Client: The target is a four-helix bundle protein from Clostridium, with this sequence: MKKSVLMEASFNVAVEAVNIYKHLLAKNEYVISKQFLRSATSIGVNIIEAKYSESKKDFIHKFRIALKECNETLYWLELIEYSEEFKIEEVNNISKKCNSILRMIVSSIQTCEKNLDNADNIKAD

The starting design is a 64-residue minibinder: MGPKVPPLEAVRIVKRFMDSPAAGGPSREEIEAALRAARNSEDPDLARLARFLLRELMGIDPDE

This is the structural model for those sequences.
Amino acid sequence: MKKSVLMEASFNVAVEAVNIYKHLLAKNEYVISKQFLRSATSIGVNIIEAKYSESKKDFIHKFRIALKECNETLYWLELIEYSEEFKIEEVNNISKKCNSILRMIVSSIQTCEKNLDNADNIKAD
Amino acid sequence: MGPKVPPLEAVRIVKRFMDSPAAGGPSREEIEAALRAARNSEDPDLARLARFLLRELMGIDPDE
Repeated sequence: MKKSVLMEASFNVAVEAVNIYKHLLAKNEYVISKQFLRSATSIGVNIIEAKYSESKKDFIHKFRIALKECNETLYWLELIEYSEEFKIEEVNNISKKCNSILRMIVSSIQTCEKNLDNADNIKAD
Repeated sequence: MGPKVPPLEAVRIVKRFMDSPAAGGPSREEIEAALRAARNSEDPDLARLARFLLRELMGIDPDE
């Protein structure tokens, strides 16, 4: 079974998110750190769930949830980067991975939507 | 190690705690139980994530 580029990227985001989480805890930050960890790990969990979707529409729904979590993760990373107290160089690397994941999720949704539209439009044009 | 958990059941267990709106969030015990269920998942990607989190967040040997 070949490993998905998206699946590997989302797992690597979770790994890096734990490191940033521990950095924030070490600086006594307990609010953003929990929200960030939740959203960052949720990206991969929703991608995993989508493997078991019941339809293309259900698959798109799960990927839209993963997209929302990815955007939330990017928001927390931006807040961390703008903080003189909490910023850490590793934020740049994980942000690049999240943006790559975001583009892959959008592309997968667009492909699924095109295939769904083609099935609906077989008759004409 | 407990019995294997179907992939969707394991995902639902994990998501229940990720989506909890309760103040204070889930307890350490609830998180551990969810991660152990996910570790026992037949889905290798979920199991891999759960093993990582058990070790790195909980300090728990993922092979126990």

How does it sit?

Consultant: All structures and outcomes here are computed, and none is measured. The binder's first helix lays Pro7 and Leu8 against target Tyr52, while its Lys15 pairs with target Glu49. Binder Asp43, in a loop, and Asp45, in the third helix, form salt bridges with target Lys51. Further along that helix, Leu49, Phe52 and Leu57 cover a hydrophobic strip running from target Phe11 to Tyr21. Each design mutates the binder template, meaning the best design so far.

Client: What does aspartate 43 to threonine do?

Consultant: It ranks far lower. Threonine keeps the hydrogen bond to target Tyr52 but loses the salt bridge to Lys51. A short, branched, neutral side chain may suit this spot poorly.

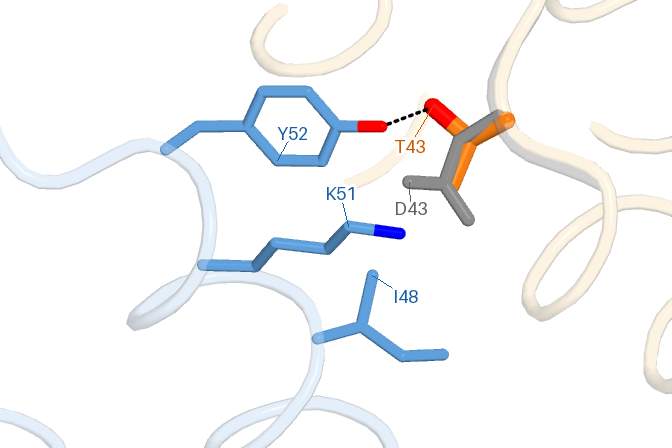
Aspartate 43 to threonine near target Ile48, Lys51 and Tyr52, with the old side chain gray, the new one orange and target residues blue. The close-ups each come from a single predicted structure, whose polar contacts are dashed; only those that persist from model to model count as bonds in the text.

Client: And lysine 15 to arginine, with arginine 48 to phenylalanine?

Consultant: Predicted binding is much weaker. Arg15 retains the polar links to target Asn46 and Glu49 but leaves Val45. Phe48 still touches target Phe11 but cannot pair with Glu8. Either loss could matter.

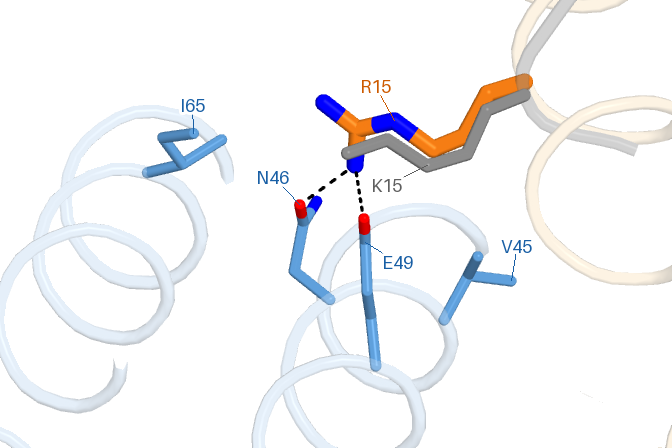
Lysine 15 to arginine beside target Val45, Asn46 and Glu49.

Client: Leucine 8 to methionine?

Consultant: That scores about level with the template. The flexible methionine stays on target Tyr52 and also reaches Glu49, with no evident benefit.

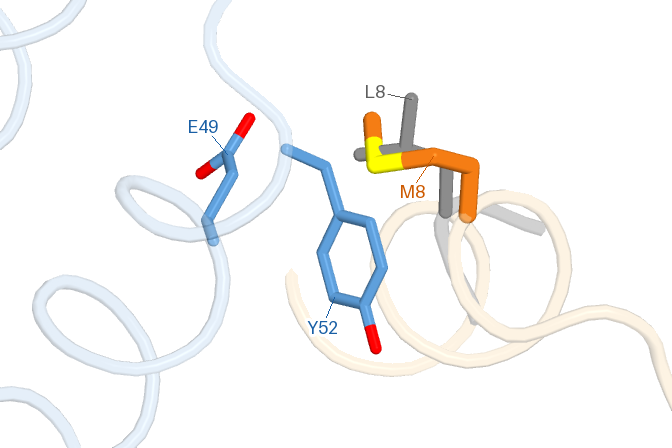
Leucine 8 to methionine beside target Glu49 and Tyr52.

Client: What about aspartate 43 to arginine?

Consultant: It scores far below the template. Arginine rests against target Tyr52, but the hydrogen bond and the salt bridge are gone. A positive charge next to target Lys51 is probably unfavorable.

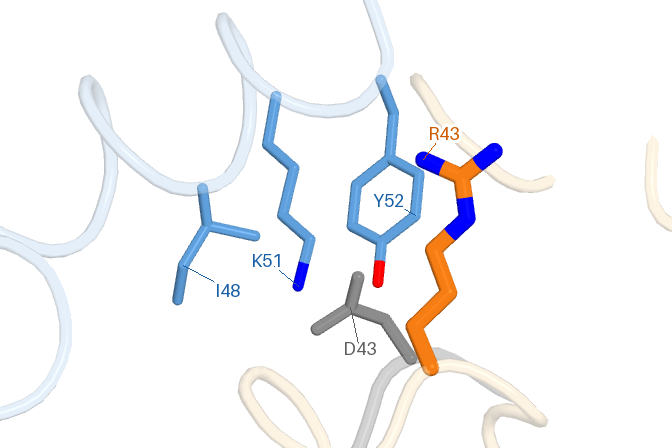
Aspartate 43 to arginine near target Ile48, Lys51 and Tyr52.

Client: And aspartate 43 to glutamate?

Consultant: The ranking is essentially unchanged. Glutamate preserves the links to target Lys51 and Tyr52, and its extra carbon lets it touch Ile48. There seems to be room for the longer acid.

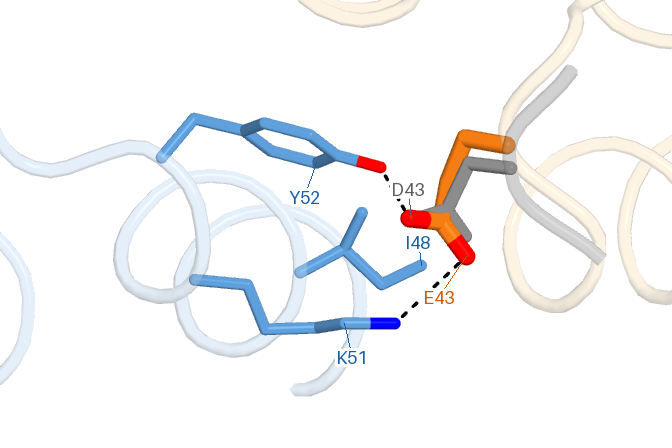
Aspartate 43 to glutamate near target Ile48, Lys51 and Tyr52.

Client: Aspartate 45 to glutamate, plus leucine 46 to valine?

Consultant: This design ranks lower. Both residues still touch target Ile48, but Glu45 loses the salt bridge to target Lys51. The longer chain may misplace the charge, though the smaller valine could share the blame.

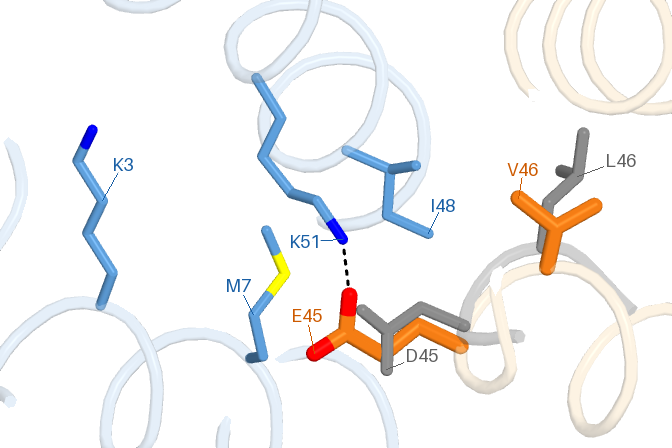
Aspartate 45 to glutamate and leucine 46 to valine, with target Lys3, Met7, Ile48 and Lys51.

Client: How about proline 21 to phenylalanine, with arginine 48 to glutamine?

Consultant: It ranks higher and becomes the template. Pro21 makes no lasting contact, whereas Phe21, in the first helix, lies against target Tyr21, Lys34 and Leu37. Gln48 gives up the salt bridge to target Glu8 but replaces a like-charge encounter with Lys3 by a hydrogen bond. Binder Asp45 also pairs with that lysine now. The ring plausibly extends the hydrophobic interface, but either mutation could be responsible.

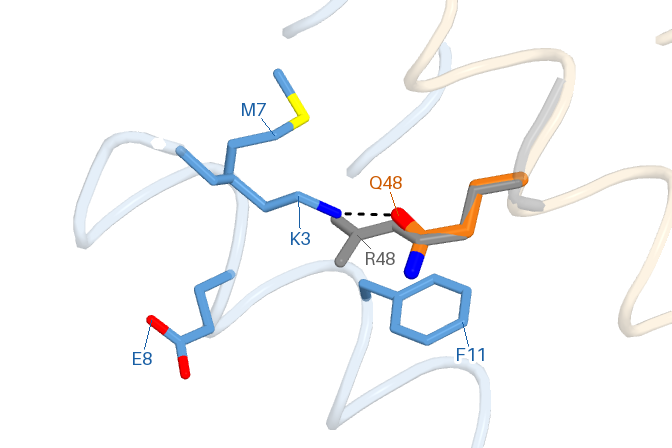
Arginine 48 to glutamine among target Lys3, Met7, Glu8 and Phe11.

Client: Alanine 22 to leucine, and phenylalanine 52 to proline?

Consultant: Together they make predicted binding far weaker. Leu22 touches target Gln35 and Arg38 just as alanine does. Pro52 no longer reaches target Val18, and proline may distort the third helix. Binder Asp19 and Asp45 also lose salt bridges, to target Arg38 and Lys3 respectively.

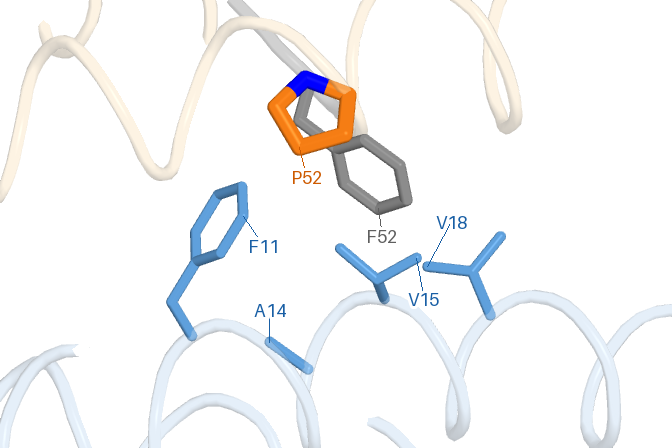
Phenylalanine 52 to proline opposite target Phe11, Ala14, Val15 and Val18.

Client: Serine 20 to arginine, with glutamine 48 back to arginine?

Consultant: This scores above the template and replaces it. Arg48 recovers the salt bridge to target Glu8, while neither residue at binder position 20 settles against the target. The restored pair may help, but Arg20 could act indirectly. With position 48 reverted, Phe21 looks the likelier source of the earlier gain.

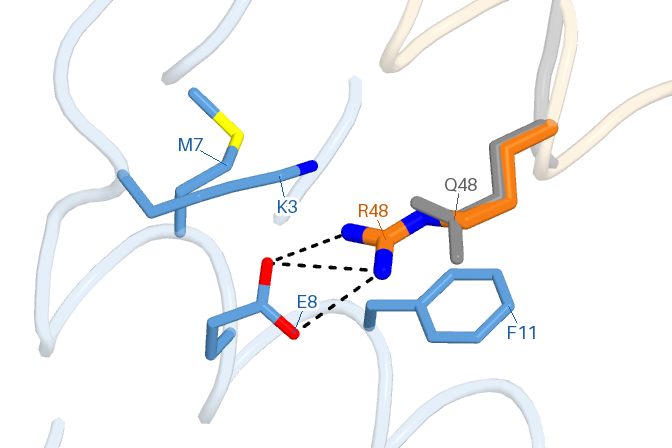
Glutamine 48 to arginine among target Lys3, Met7, Glu8 and Phe11.

Client: What happens with arginine 28 to aspartate?

Consultant: Predicted binding is stronger, so this mutation is carried forward. Neither residue, in the second helix, has a stable target contact. Elsewhere, binder Ala22 gains target Lys34 and binder Glu56 gains Val18, while binder Phe21 leaves Lys34 and Leu37. These shifts don't clearly explain the improvement.

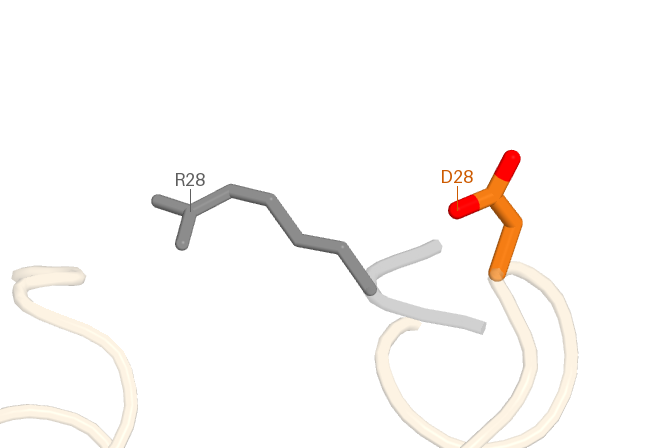
Arginine 28 to aspartate, with the old binder laid onto the new pose and no target residue close enough to draw.

Client: Leucine 49 to glutamine, and glutamate 56 to aspartate?

Consultant: The pair ranks much lower. Gln49 stays on target Phe11 and hydrogen-bonds to the backbone of Thr41, but brings a polar group into a greasy patch. The shorter Asp56 loses target Val18 and the salt bridge to Lys22, making a backbone hydrogen bond with that lysine instead. Both changes could be costly.

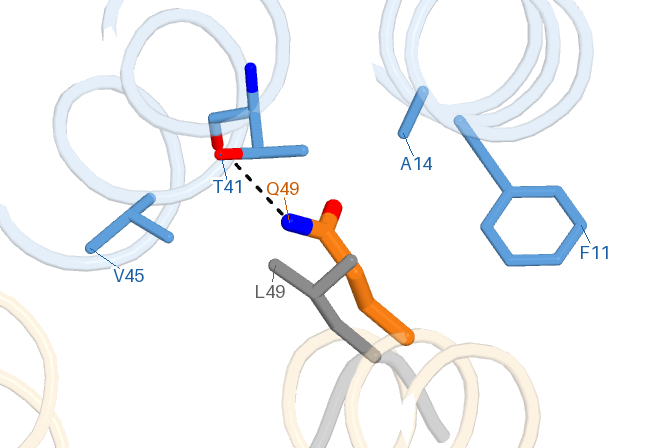
Leucine 49 to glutamine near target Phe11, Ala14, Thr41 and Val45.

Client: Aspartate 43 to glutamine, with arginine 48 to valine?

Consultant: It scores about the same as the template. Gln43 lies against target Ile48 and Tyr52, and Val48 against target Phe11, but the salt bridges to Lys51 and Glu8 disappear. Neither seems indispensable, then. Packing may compensate, as may losing the repulsion between binder Arg48 and target Lys3.

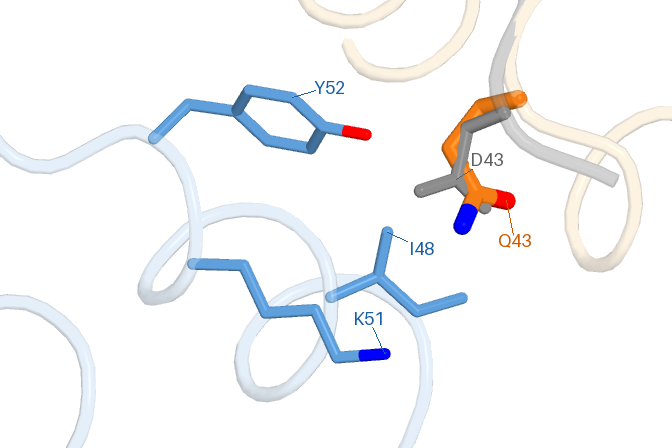
Aspartate 43 to glutamine near target Ile48, Lys51 and Tyr52.

Client: Aspartate 45 to glutamate, with leucine 49 to isoleucine?

Consultant: That falls far below the template. Glu45 loses the salt bridges to target Lys3 and Lys51 yet remains near the negative Glu8. Ile49 still meets target Phe11, though its branching may suit a helix less well. Both designs with Glu45 rank lower, which casts suspicion on it without isolating it.

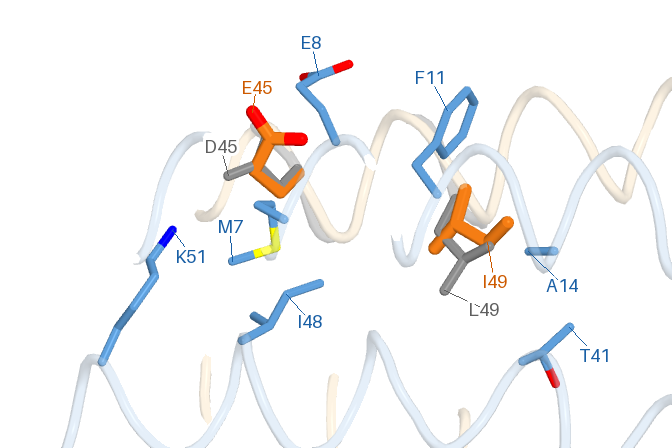
Aspartate 45 to glutamate and leucine 49 to isoleucine, with target Met7, Glu8, Phe11, Ile48 and Lys51.

Client: Proline 7 to tryptophan, and arginine 48 to methionine?

Consultant: The design ranks far lower. In the template, Pro7 sits on target Tyr52 and Arg48 pairs with target Glu8. The new design's placement is too uncertain to read contacts from, so the cause stays open.

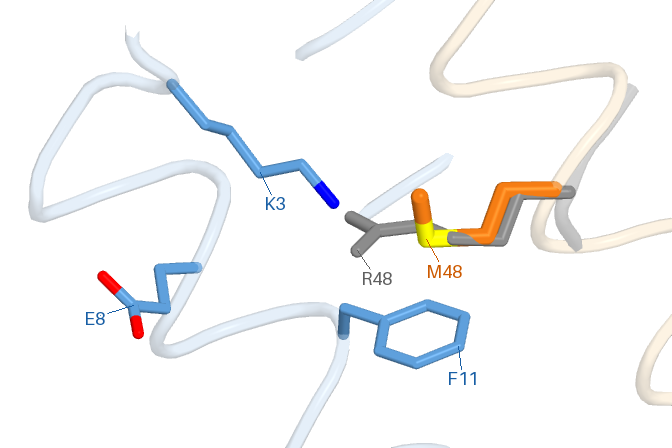
Arginine 48 to methionine, with target Lys3, Glu8 and Phe11.

Client: Leucine 49 to phenylalanine, with phenylalanine 52 to tyrosine?

Consultant: Predicted binding weakens sharply. Phe49 moves off target Phe11 toward Ala14, Thr41 and Val45. Binder Tyr52 keeps target Val15 and Val18 and adds Phe11. Despite the new contacts, the larger side chains may crowd the strip, or the hydroxyl may be awkward to bury.

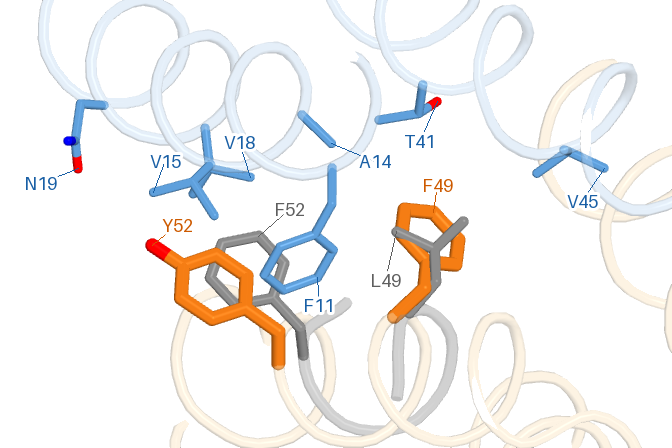
Leucine 49 to phenylalanine and phenylalanine 52 to tyrosine, with target Phe11, Ala14, Val15, Val18, Thr41 and Val45.

Client: Proline 7 to methionine, with arginine 48 to methionine?

Consultant: It scores far below the template. Binder Met7 still touches target Tyr52, but binder Leu8 loses that ring. Met48 keeps target Phe11 and drops the Glu8 salt bridge. Since the Val48 design holds level without that bridge, losing the rigid proline may be the larger problem.

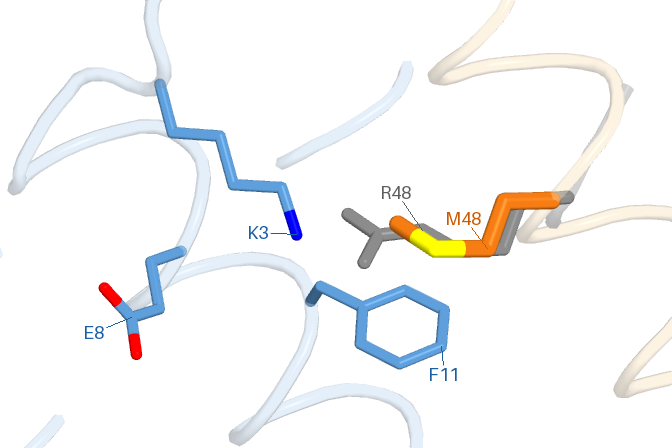
Arginine 48 to methionine near target Lys3, Glu8 and Phe11.

Client: Alanine 22 to proline, and arginine 48 to lysine?

Consultant: This ranks much lower. Pro22 leaves target Lys34 and Arg38 and only grazes Gln35, while binder Asp19 loses its salt bridge to Arg38. Lys48, although positive, does not pair with target Glu8. Proline may disturb the first helix, but the two effects can't be separated.

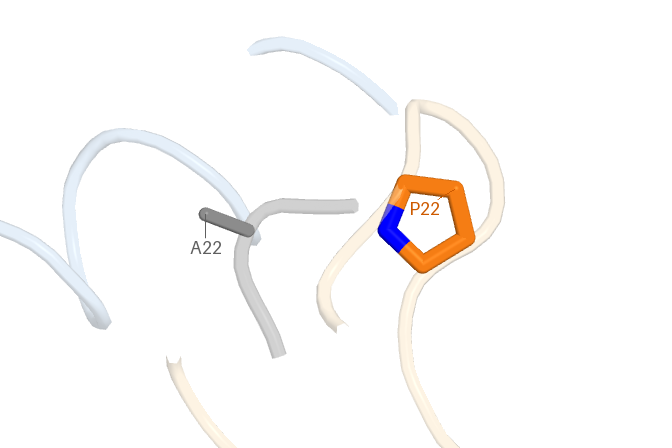
Alanine 22 to proline, with the old binder laid onto the new pose and no target residue near enough to show.

Client: Which design comes out best?

Consultant: The one carrying serine 20 to arginine, proline 21 to phenylalanine and arginine 28 to aspartate. It ranks far above the start, with a confidently predicted interface.

Its sequence is: MGPKVPPLEAVRIVKRFMDRFAAGGPSDEEIEAALRAARNSEDPDLARLARFLLRELMGIDPDE

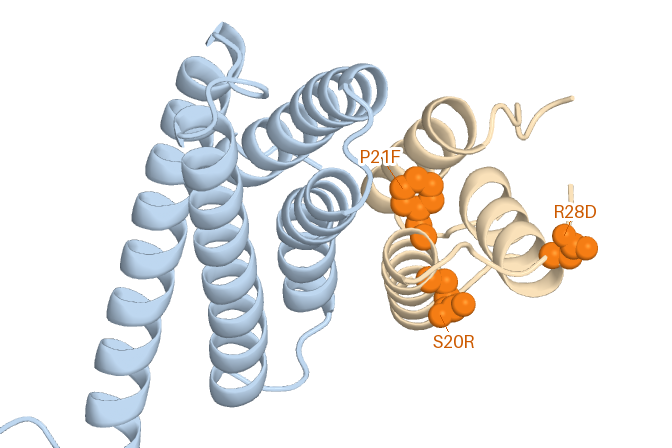
The final complex, with the target pale blue, the binder pale orange and side chains that differ from the start as orange spheres.

Client: So what does this target want from a binder?

Consultant: The predictions favor hydrophobic cover along the strip: binder Leu49 on target Phe11, binder Phe52 on Val15 and Val18, and binder Phe21 and Leu57 on Tyr21. At the other end, they favor binder Pro7, with leucine or methionine at 8, against target Tyr52.

The best design also pairs binder Lys15 with target Glu49, Asp19 with Arg38, Asp45 with Lys3 and Lys51, Arg48 with Glu8, and Glu56 with Lys22. Binder position 43 accepts aspartate or glutamate, and glutamine at least alongside Val48. Binder Arg20 and Asp28 are worth keeping, though contacts don't explain their role.

The clearest things to avoid are threonine and arginine at binder position 43. Paired mutations also argue, less conclusively, against lengthening Asp45, shortening Glu56, replacing Pro7 or Leu49, and putting proline at 22 or 52.